User: The target is a bacterial universal stress protein, with this sequence: MVKYTHILVASDFTDNSGMVIKKAEELAKQMGSHLSLLHVVEPLPGYGYAFVGSAEIELQLVEEAKRQLAKLGKQLNVKDNDQYVEVGPTKIEITRVAEEIGADLIIVGSHGRHGLSNLLGSTANAVIHNADCDVLTVRLKDKI

The starting nanobody, numbered sequentially, is: EVQLVESGGGLVQAGGSLRLSCVASGINSNLDFAAWYRQPPGNERDWVATIQGILKAYADSVKGRFTVSRDNAKNTLYLQMNSLEPEDTATYYCWDMEAKIWGQGTLVTVSS

The two are predicted to dock like this:
Amino acid sequence: MVKYTHILVASDFTDNSGMVIKKAEELAKQMGSHLSLLHVVEPLPGYGYAFVGSAEIELQLVEEAKRQLAKLGKQLNVKDNDQYVEVGPTKIEITRVAEEIGADLIIVGSHGRHGLSNLLGSTANAVIHNADCDVLTVRLKDKI
Amino acid sequence: EVQLVESGGGLVQAGGSLRLSCVASGINSNLDFAAWYRQPPGNERDWVATIQGILKAYADSVKGRFTVSRDNAKNTLYLQMNSLEPEDTATYYCWDMEAKIWGQGTLVTVSS
Repeated sequence: MVKYTHILVASDFTDNSGMVIKKAEELAKQMGSHLSLLHVVEPLPGYGYAFVGSAEIELQLVEEAKRQLAKLGKQLNVKDNDQYVEVGPTKIEITRVAEEIGADLIIVGSHGRHGLSNLLGSTANAVIHNADCDVLTVRLKDKI
Repeated sequence: EVQLVESGGGLVQAGGSLRLSCVASGINSNLDFAAWYRQPPGNERDWVATIQGILKAYADSVKGRFTVSRDNAKNTLYLQMNSLEPEDTATYYCWDMEAKIWGQGTLVTVSS
């Protein structure tokens, strides 16, 4: 029987992320797994002050992400030390963090931006190809 | 093909308010991760505000006066601009971070 001991779930803080988080919580409870939370802040385009002031912008987004993850962590009983906010390309940072913390399962949303739940999004696709551990993609269905 | 169309610009007196809209169209459009930039006459585009999911960030020059928001059902990004100053005069552009495209811009002129 496959048992996961450390699950990393990535949240993009969109309307659909609640479904991904709920699935991760359910699996972690069923298996007695350690649960870690990740949000990746994507860099802004380098245009005008974006290049020079990008540290200020990233600082604001990181601080907001930390606050939002703390709220979610309290709801899910996930400690601050198991909450990660990273800056970089999402598809790279998810797999890098999973490897760094020793996660044996990554949970991400399958897609939602293009309207079809049977299409795999670019982030999920990249994570599946690059991860050294199992990946679960949660189908992001429109409300029935 | 994704297109972004800004609207809501115009002439307003200092102290006034405007709400800008950016409507995304196309099957690949998504404004969950988006930003507002502005280009003052004769200058480069400057960052104004960013939304990434529920996260929001603002340039110091507009903090407390401008609010970025999004309506998922309408695929529309908004910029509510209050307490406008002549220095806010610029063409305002919407940027979709996923599609990496700009809108055509909407001109805001703030008179003293």

Reply: Every structure and binding outcome here comes from a prediction of the interface, not from a measurement.

User: The first round gives the binder lysine in place of Ile27, phenylalanine in place of Asn28, lysine in place of Ile54 and methionine in place of Leu55. What happens?

Reply: Computed binding stays about level, so the starting design is kept. Phe28 reaches the target's Arg113, Leu116 and Leu119, and Met55 adds target Leu61, while Lys54 loses target Gln68. Gains and losses may cancel.

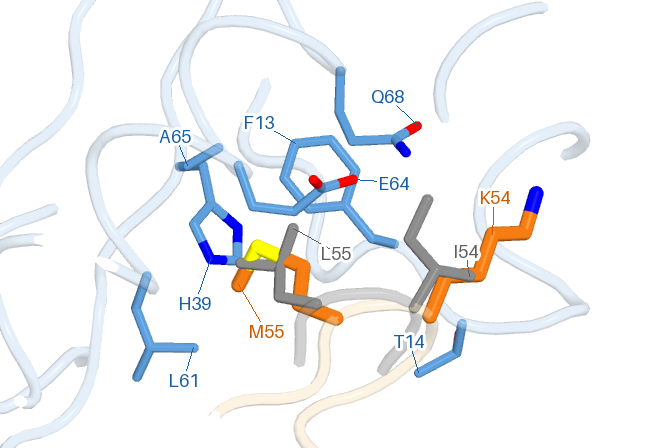
Methionine in place of Leu55 and lysine in place of Ile54, with old side chains gray, new ones orange, and target residues including Phe13, Leu61 and Gln68 blue. Dashes in these pictures mark polar contacts in a single prediction; the text counts only contacts that most of the models share.

User: What about tryptophan in place of Thr50 and asparagine in place of Gln52?

Reply: The predicted effect is neutral, and neither is kept. Trp50 retains target Leu44 and adds Ile57. The shorter Asn52 rests against target Leu61 but lacks glutamine's hydrogen bond to the target's Glu42 backbone, possibly offsetting the extra packing.

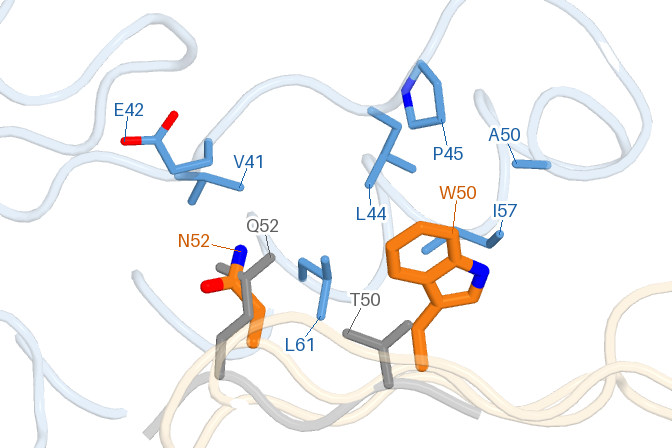
Asparagine in place of Gln52 and tryptophan in place of Thr50, with target Glu42, Leu44, Ile57 and Leu61.

User: And isoleucine in place of Asn28, with valine in place of Ile54?

Reply: Predicted binding hardly moves, so the start stands. Ile28 only grazes target Leu116, and valine, branched like isoleucine, preserves the contacts with target Phe13 and Gln68.

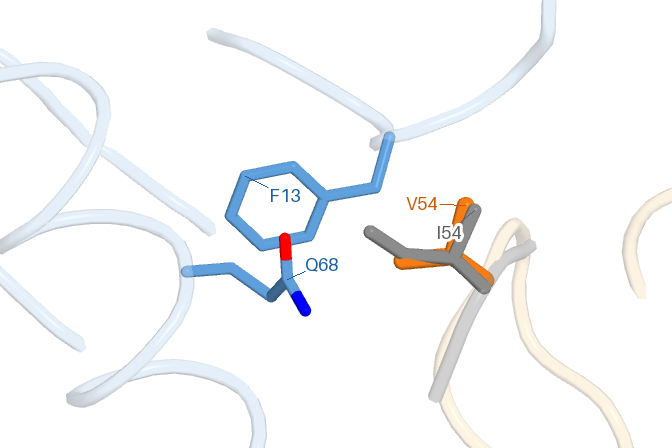
Valine in place of Ile54, with target Phe13 and Gln68.

User: What does serine in place of Asn28 do?

Reply: It brings no predicted gain or loss and is dropped. This CDR1 asparagine has no stable partner, and serine merely brushes target His114.

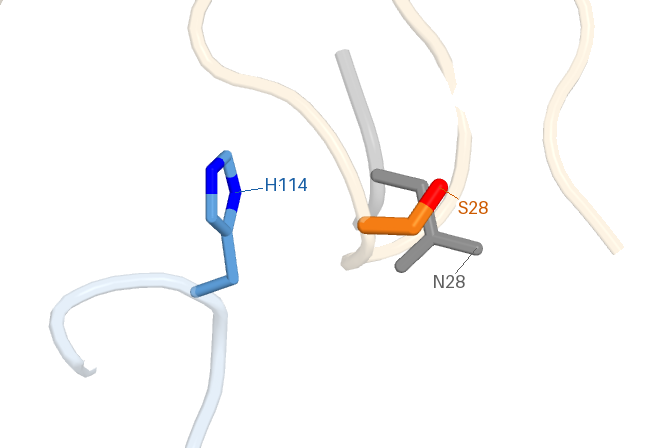
Serine in place of Asn28, with target His114.

User: How about tryptophan in place of Phe33 and methionine in place of Ile54?

Reply: Computed binding is about the same, and both are set aside. The larger ring trades target Asp12 and Thr14 for Glu42 and Arg113. Met54 still touches target Phe13, but loses the backbone hydrogen bond to it and the contact with Gln68.

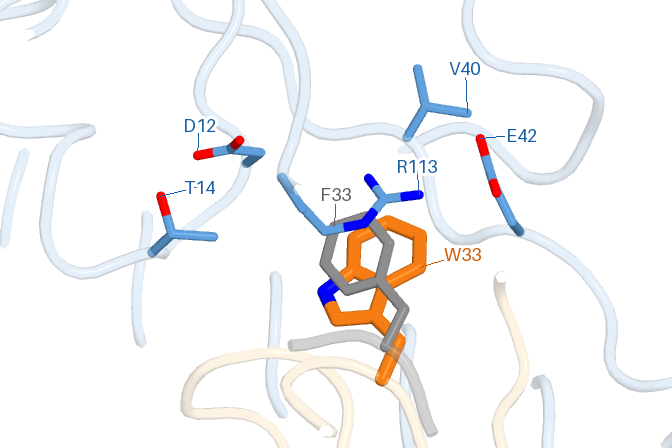
Tryptophan in place of Phe33, with target Asp12, Thr14, Glu42 and Arg113.

User: What comes of arginine in place of Gln52?

Reply: It is predicted to strengthen binding, giving a new best design so far. This CDR2 arginine keeps the hydrogen bond to the target's Glu42 backbone, but the binder settles differently. Its Asp32 gains a salt bridge with target Arg113, its Phe33 meets target Leu44, and its Tyr37 bonds to the backbone of target Tyr49. Binder Ile54 loses its backbone bond to target Phe13, and binder Trp102 leaves target Tyr47. The benefit may come from this rearrangement, or from placing a positive charge near acidic Glu42.

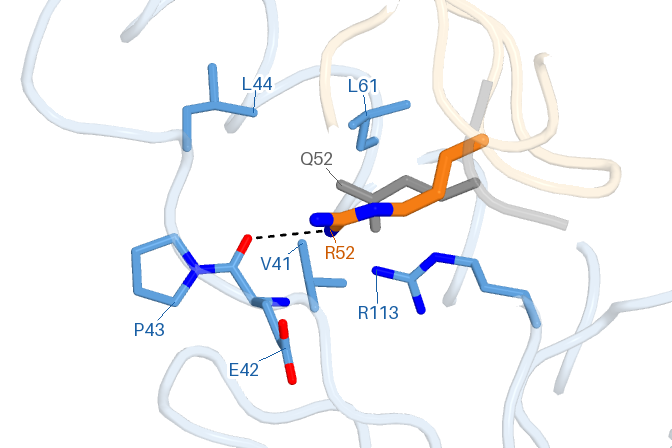
Arginine in place of Gln52, with target Glu42, Leu44 and Arg113.

User: And leucine in place of that Arg52?

Reply: The predicted loss is large, so arginine stays. Leucine's side chain cannot hydrogen-bond to target Glu42, but the binder can no longer be placed reliably, so there are no new contacts to explain the drop.

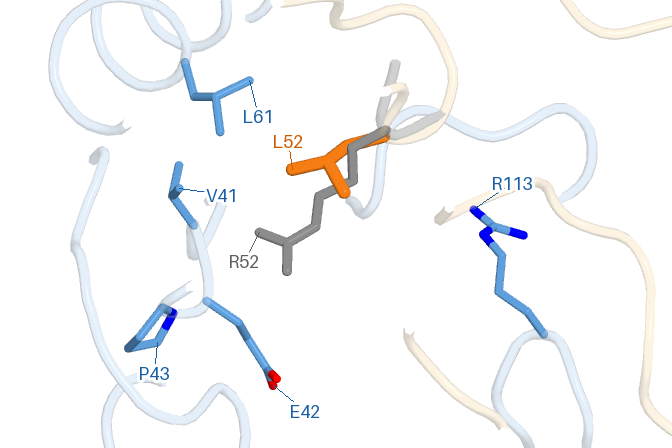
Leucine in place of Arg52, with target Val41, Glu42 and Leu61.

User: What about leucine in place of Ile54 and phenylalanine in place of Ala59?

Reply: Computed binding goes down, and neither is kept. Leu54 holds target Phe13 but loses Gln68, while Phe59, like alanine, scarcely reaches target Glu56. Earlier rounds lose Gln68 without a net penalty, so these contacts do not fully explain the result.

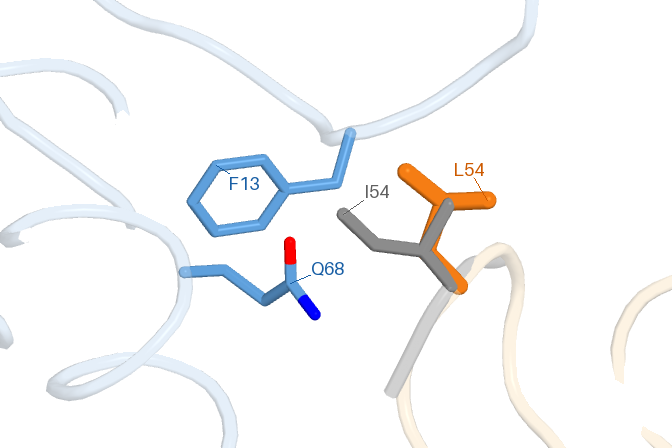
Leucine in place of Ile54, with target Phe13 and Gln68.

User: How do tyrosine in place of Asp32 and phenylalanine in place of Met97 fare?

Reply: The predicted effect is positive, and both join the best design so far. Tyr32 lies against target Arg113, replacing the salt bridge. In CDR3, methionine only skims target Pro45 and Ala50, whereas Phe97 sits against Pro45 and Phe51. A rigid aromatic ring plausibly suits this nonpolar loop, though neither mutation is tested alone. Binder Tyr37 loses its bond to target Tyr49.

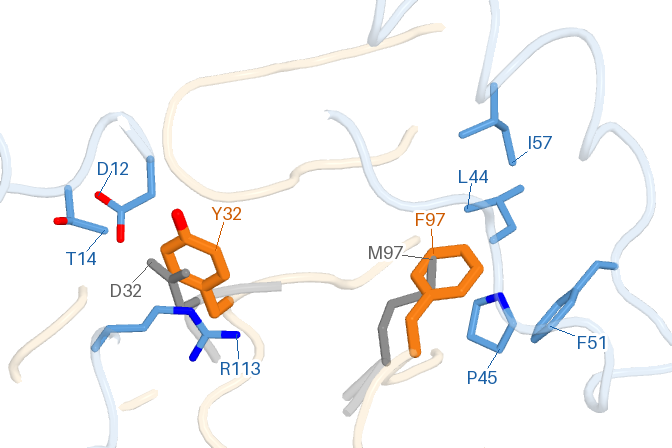
Phenylalanine in place of Met97 and tyrosine in place of Asp32, with target Pro45, Phe51 and Arg113.

User: This round has asparagine in place of Tyr32, leucine in place of Lys56, aspartate in place of Tyr58 and leucine in place of Phe97. What follows?

Reply: Together they are predicted to weaken binding and are discarded. Asn32 hardly reaches target Arg113, and binder Glu98 loses its salt bridge to that residue. Leu97 loses target Phe51 and only grazes Pro45. Positions 56 and 58 change little in their contacts, so the lost aromatic packing is a plausible cause.

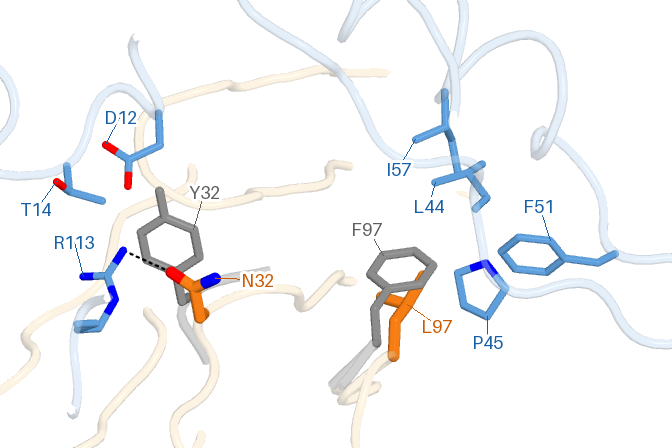
Leucine in place of Phe97 and asparagine in place of Tyr32, with target Pro45, Phe51 and Arg113.

User: What about aspartate in place of Tyr32, glycine in place of Arg52, proline in place of Ile54 and asparagine in place of Phe97?

Reply: That is a predicted loss, and none is carried forward. The binder shifts, and Gly52 gives up arginine's contacts with target Glu42 and Leu61. Asn97 exchanges target Pro45 and Phe51 for Leu44 and a bond to the Pro43 backbone. Asp32 regains its salt bridge to target Arg113 as binder Glu98 loses its own, while Pro54 keeps isoleucine's partners. Removing the large side chains at 52 and 97 may cost more than the new contacts repay.

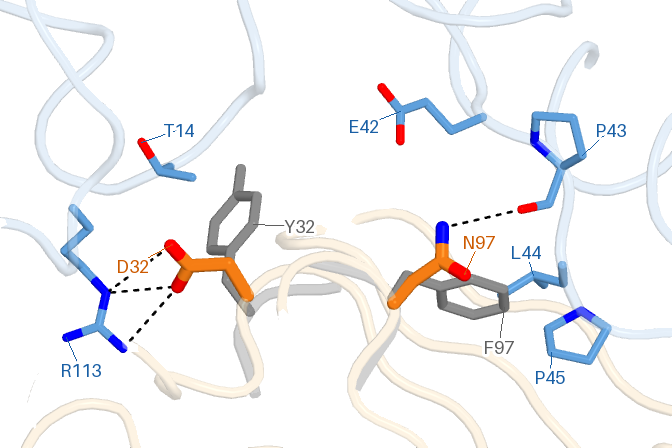
Asparagine in place of Phe97 and aspartate in place of Tyr32, with the old binder overlaid on the new pose beside target Pro43, Leu44 and Arg113.

User: And valine in place of Thr50?

Reply: Predicted binding is essentially unchanged, so threonine stays. The two are similar in shape, and both touch target Ile57. Binder Tyr37 loses a hydrogen bond to the backbone of target Val52 at no evident cost.

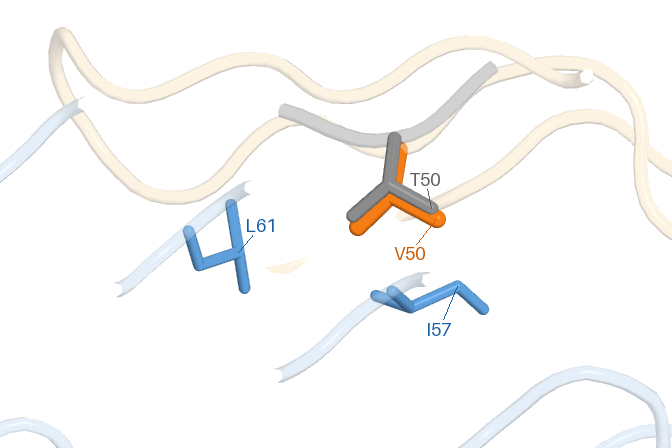
Valine in place of Thr50, with target Ile57 and Leu61.

User: What does valine in place of Gly53 do?

Reply: Computed binding holds steady, and the mutation is not kept. Valine reaches target Phe13 and Thr14, where glycine has no lasting contact, and binder Trp95 meets target Tyr47. Binder Tyr37 again loses its bond to target Val52. Added contact alone does not ensure a predicted gain.

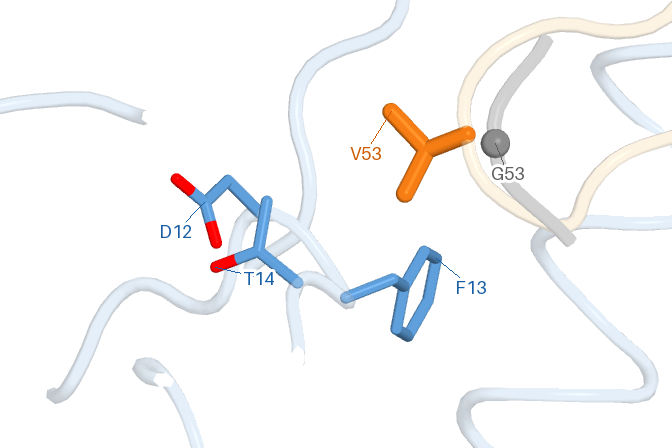
Valine in place of Gly53, with target Asp12, Phe13 and Thr14.

User: What happens with valine in place of Thr50, glutamine in place of Arg52, valine in place of Gly53 and proline in place of Glu98?

Reply: Computed binding goes up, and all four enter the best design so far. Gln52 keeps the bond to the target's Glu42 backbone and lies against Val41 and Glu42. Val50 touches target Ile57, and Val53 covers target Phe13 and Thr14. Pro98 gives up the salt bridge to target Arg113, while binder Tyr32 and Phe33 close in on Glu42, the tyrosine adding a hydrogen bond. This closer fit may explain the gain. Each valine is neutral alone, which points to Gln52, Pro98 or the combination.

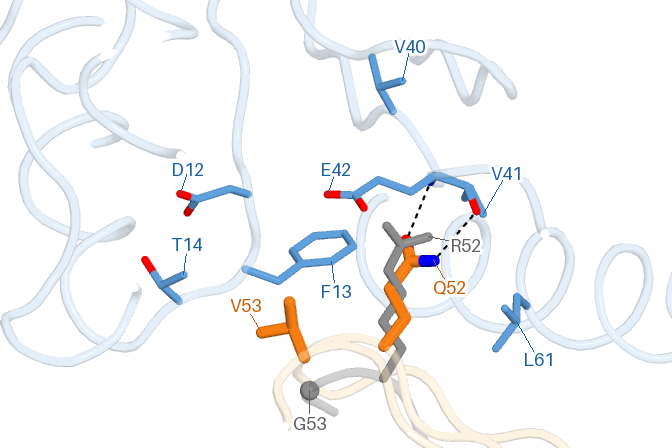
Glutamine in place of Arg52 and valine in place of Gly53, with target Phe13, Thr14, Val41 and Glu42.

User: How about isoleucine in place of Phe33 and valine in place of Leu55?

Reply: The predicted effect is strongly negative, and both are dropped. Phe33 spans target Glu42, Pro43 and Leu44, whereas isoleucine meets Arg113 instead. Binder Tyr32 also loses its hold on Glu42, and binder Gln52 its packing there. Val55 keeps leucine's partners and adds target Leu61, so the missing ring seems the likelier cause, though it is not isolated.

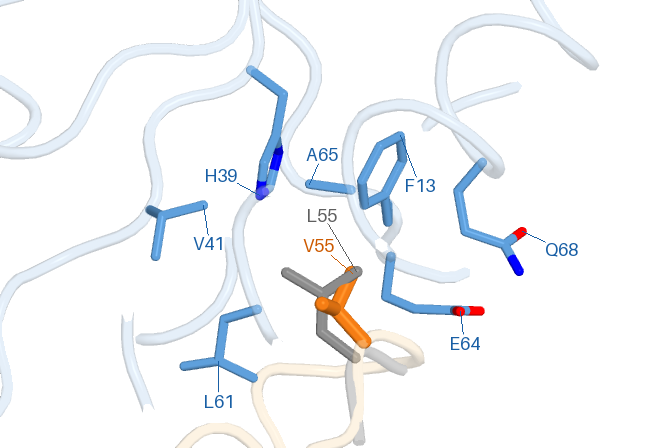
Valine in place of Leu55, with target Phe13, Leu61, Glu64 and Ala65.

User: And asparagine in place of Tyr32, with aspartate in place of Tyr58?

Reply: The pair is predicted to weaken binding and is not kept. Asn32 loses tyrosine's hydrogen bond and packing with target Glu42. Asp58 retains the backbone bond to target Gln60, and binder Lys63 gains a bond to that residue. Losing Tyr32 may be responsible, although a new negative charge near the target's acidic helix could contribute.

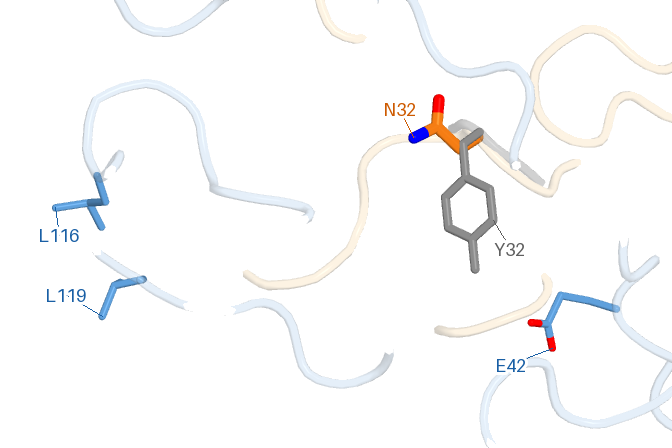
Asparagine in place of Tyr32, with target Glu42, Leu116 and Leu119.

User: Which design is best overall?

Reply: The design from round fourteen, with a large predicted gain over the start and a confidently modelled interface. It carries Tyr32, Val50, Val53, Phe97 and Pro98, with position 52 back at glutamine.

Its sequence is: EVQLVESGGGLVQAGGSLRLSCVASGINSNLYFAAWYRQPPGNERDWVAVIQVILKAYADSVKGRFTVSRDNAKNTLYLQMNSLEPEDTATYYCWDFPAKIWGQGTLVTVSS

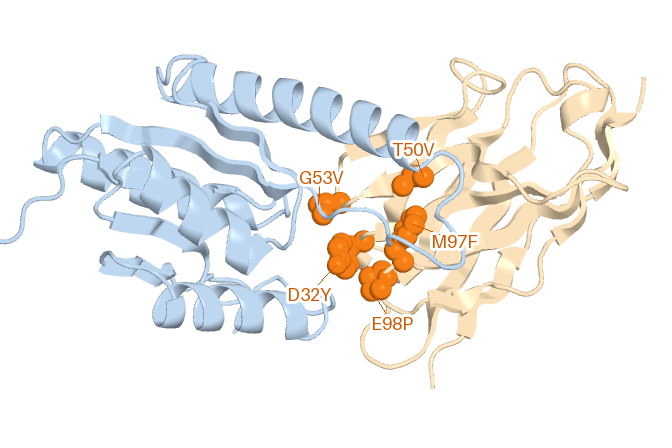
The whole final complex, with the target pale blue, the binder pale orange and side chains that differ from the start as orange spheres.

User: What does this target want from a binder?

Reply: The predictions favor aromatic rings along the target loop that begins at Glu42. Binder Tyr32 bonds to Glu42, Phe33 covers Glu42 through Leu44, and Phe97 meets Leu44, Pro45 and Ala50. At binder position 52 they favor a long hydrogen-bond donor that reaches the Glu42 backbone, arginine or glutamine depending on its neighbors.

Nonpolar CDR2 residues complete the modelled interface: Val53, Ile54 and Leu55 surround target Phe13, while Val50 and Ala57 meet the target helix at Ile57. The binder's framework adds Trp47 on that helix, and Tyr37 and Trp102 on the loop.

The predictions argue against leucine at 52 and against combinations that strip the rings from 32, 33 or 97. Extra contacts from position 28 show no computed benefit, and a salt bridge to target Arg113 appears dispensable when the binder fits closely around Glu42.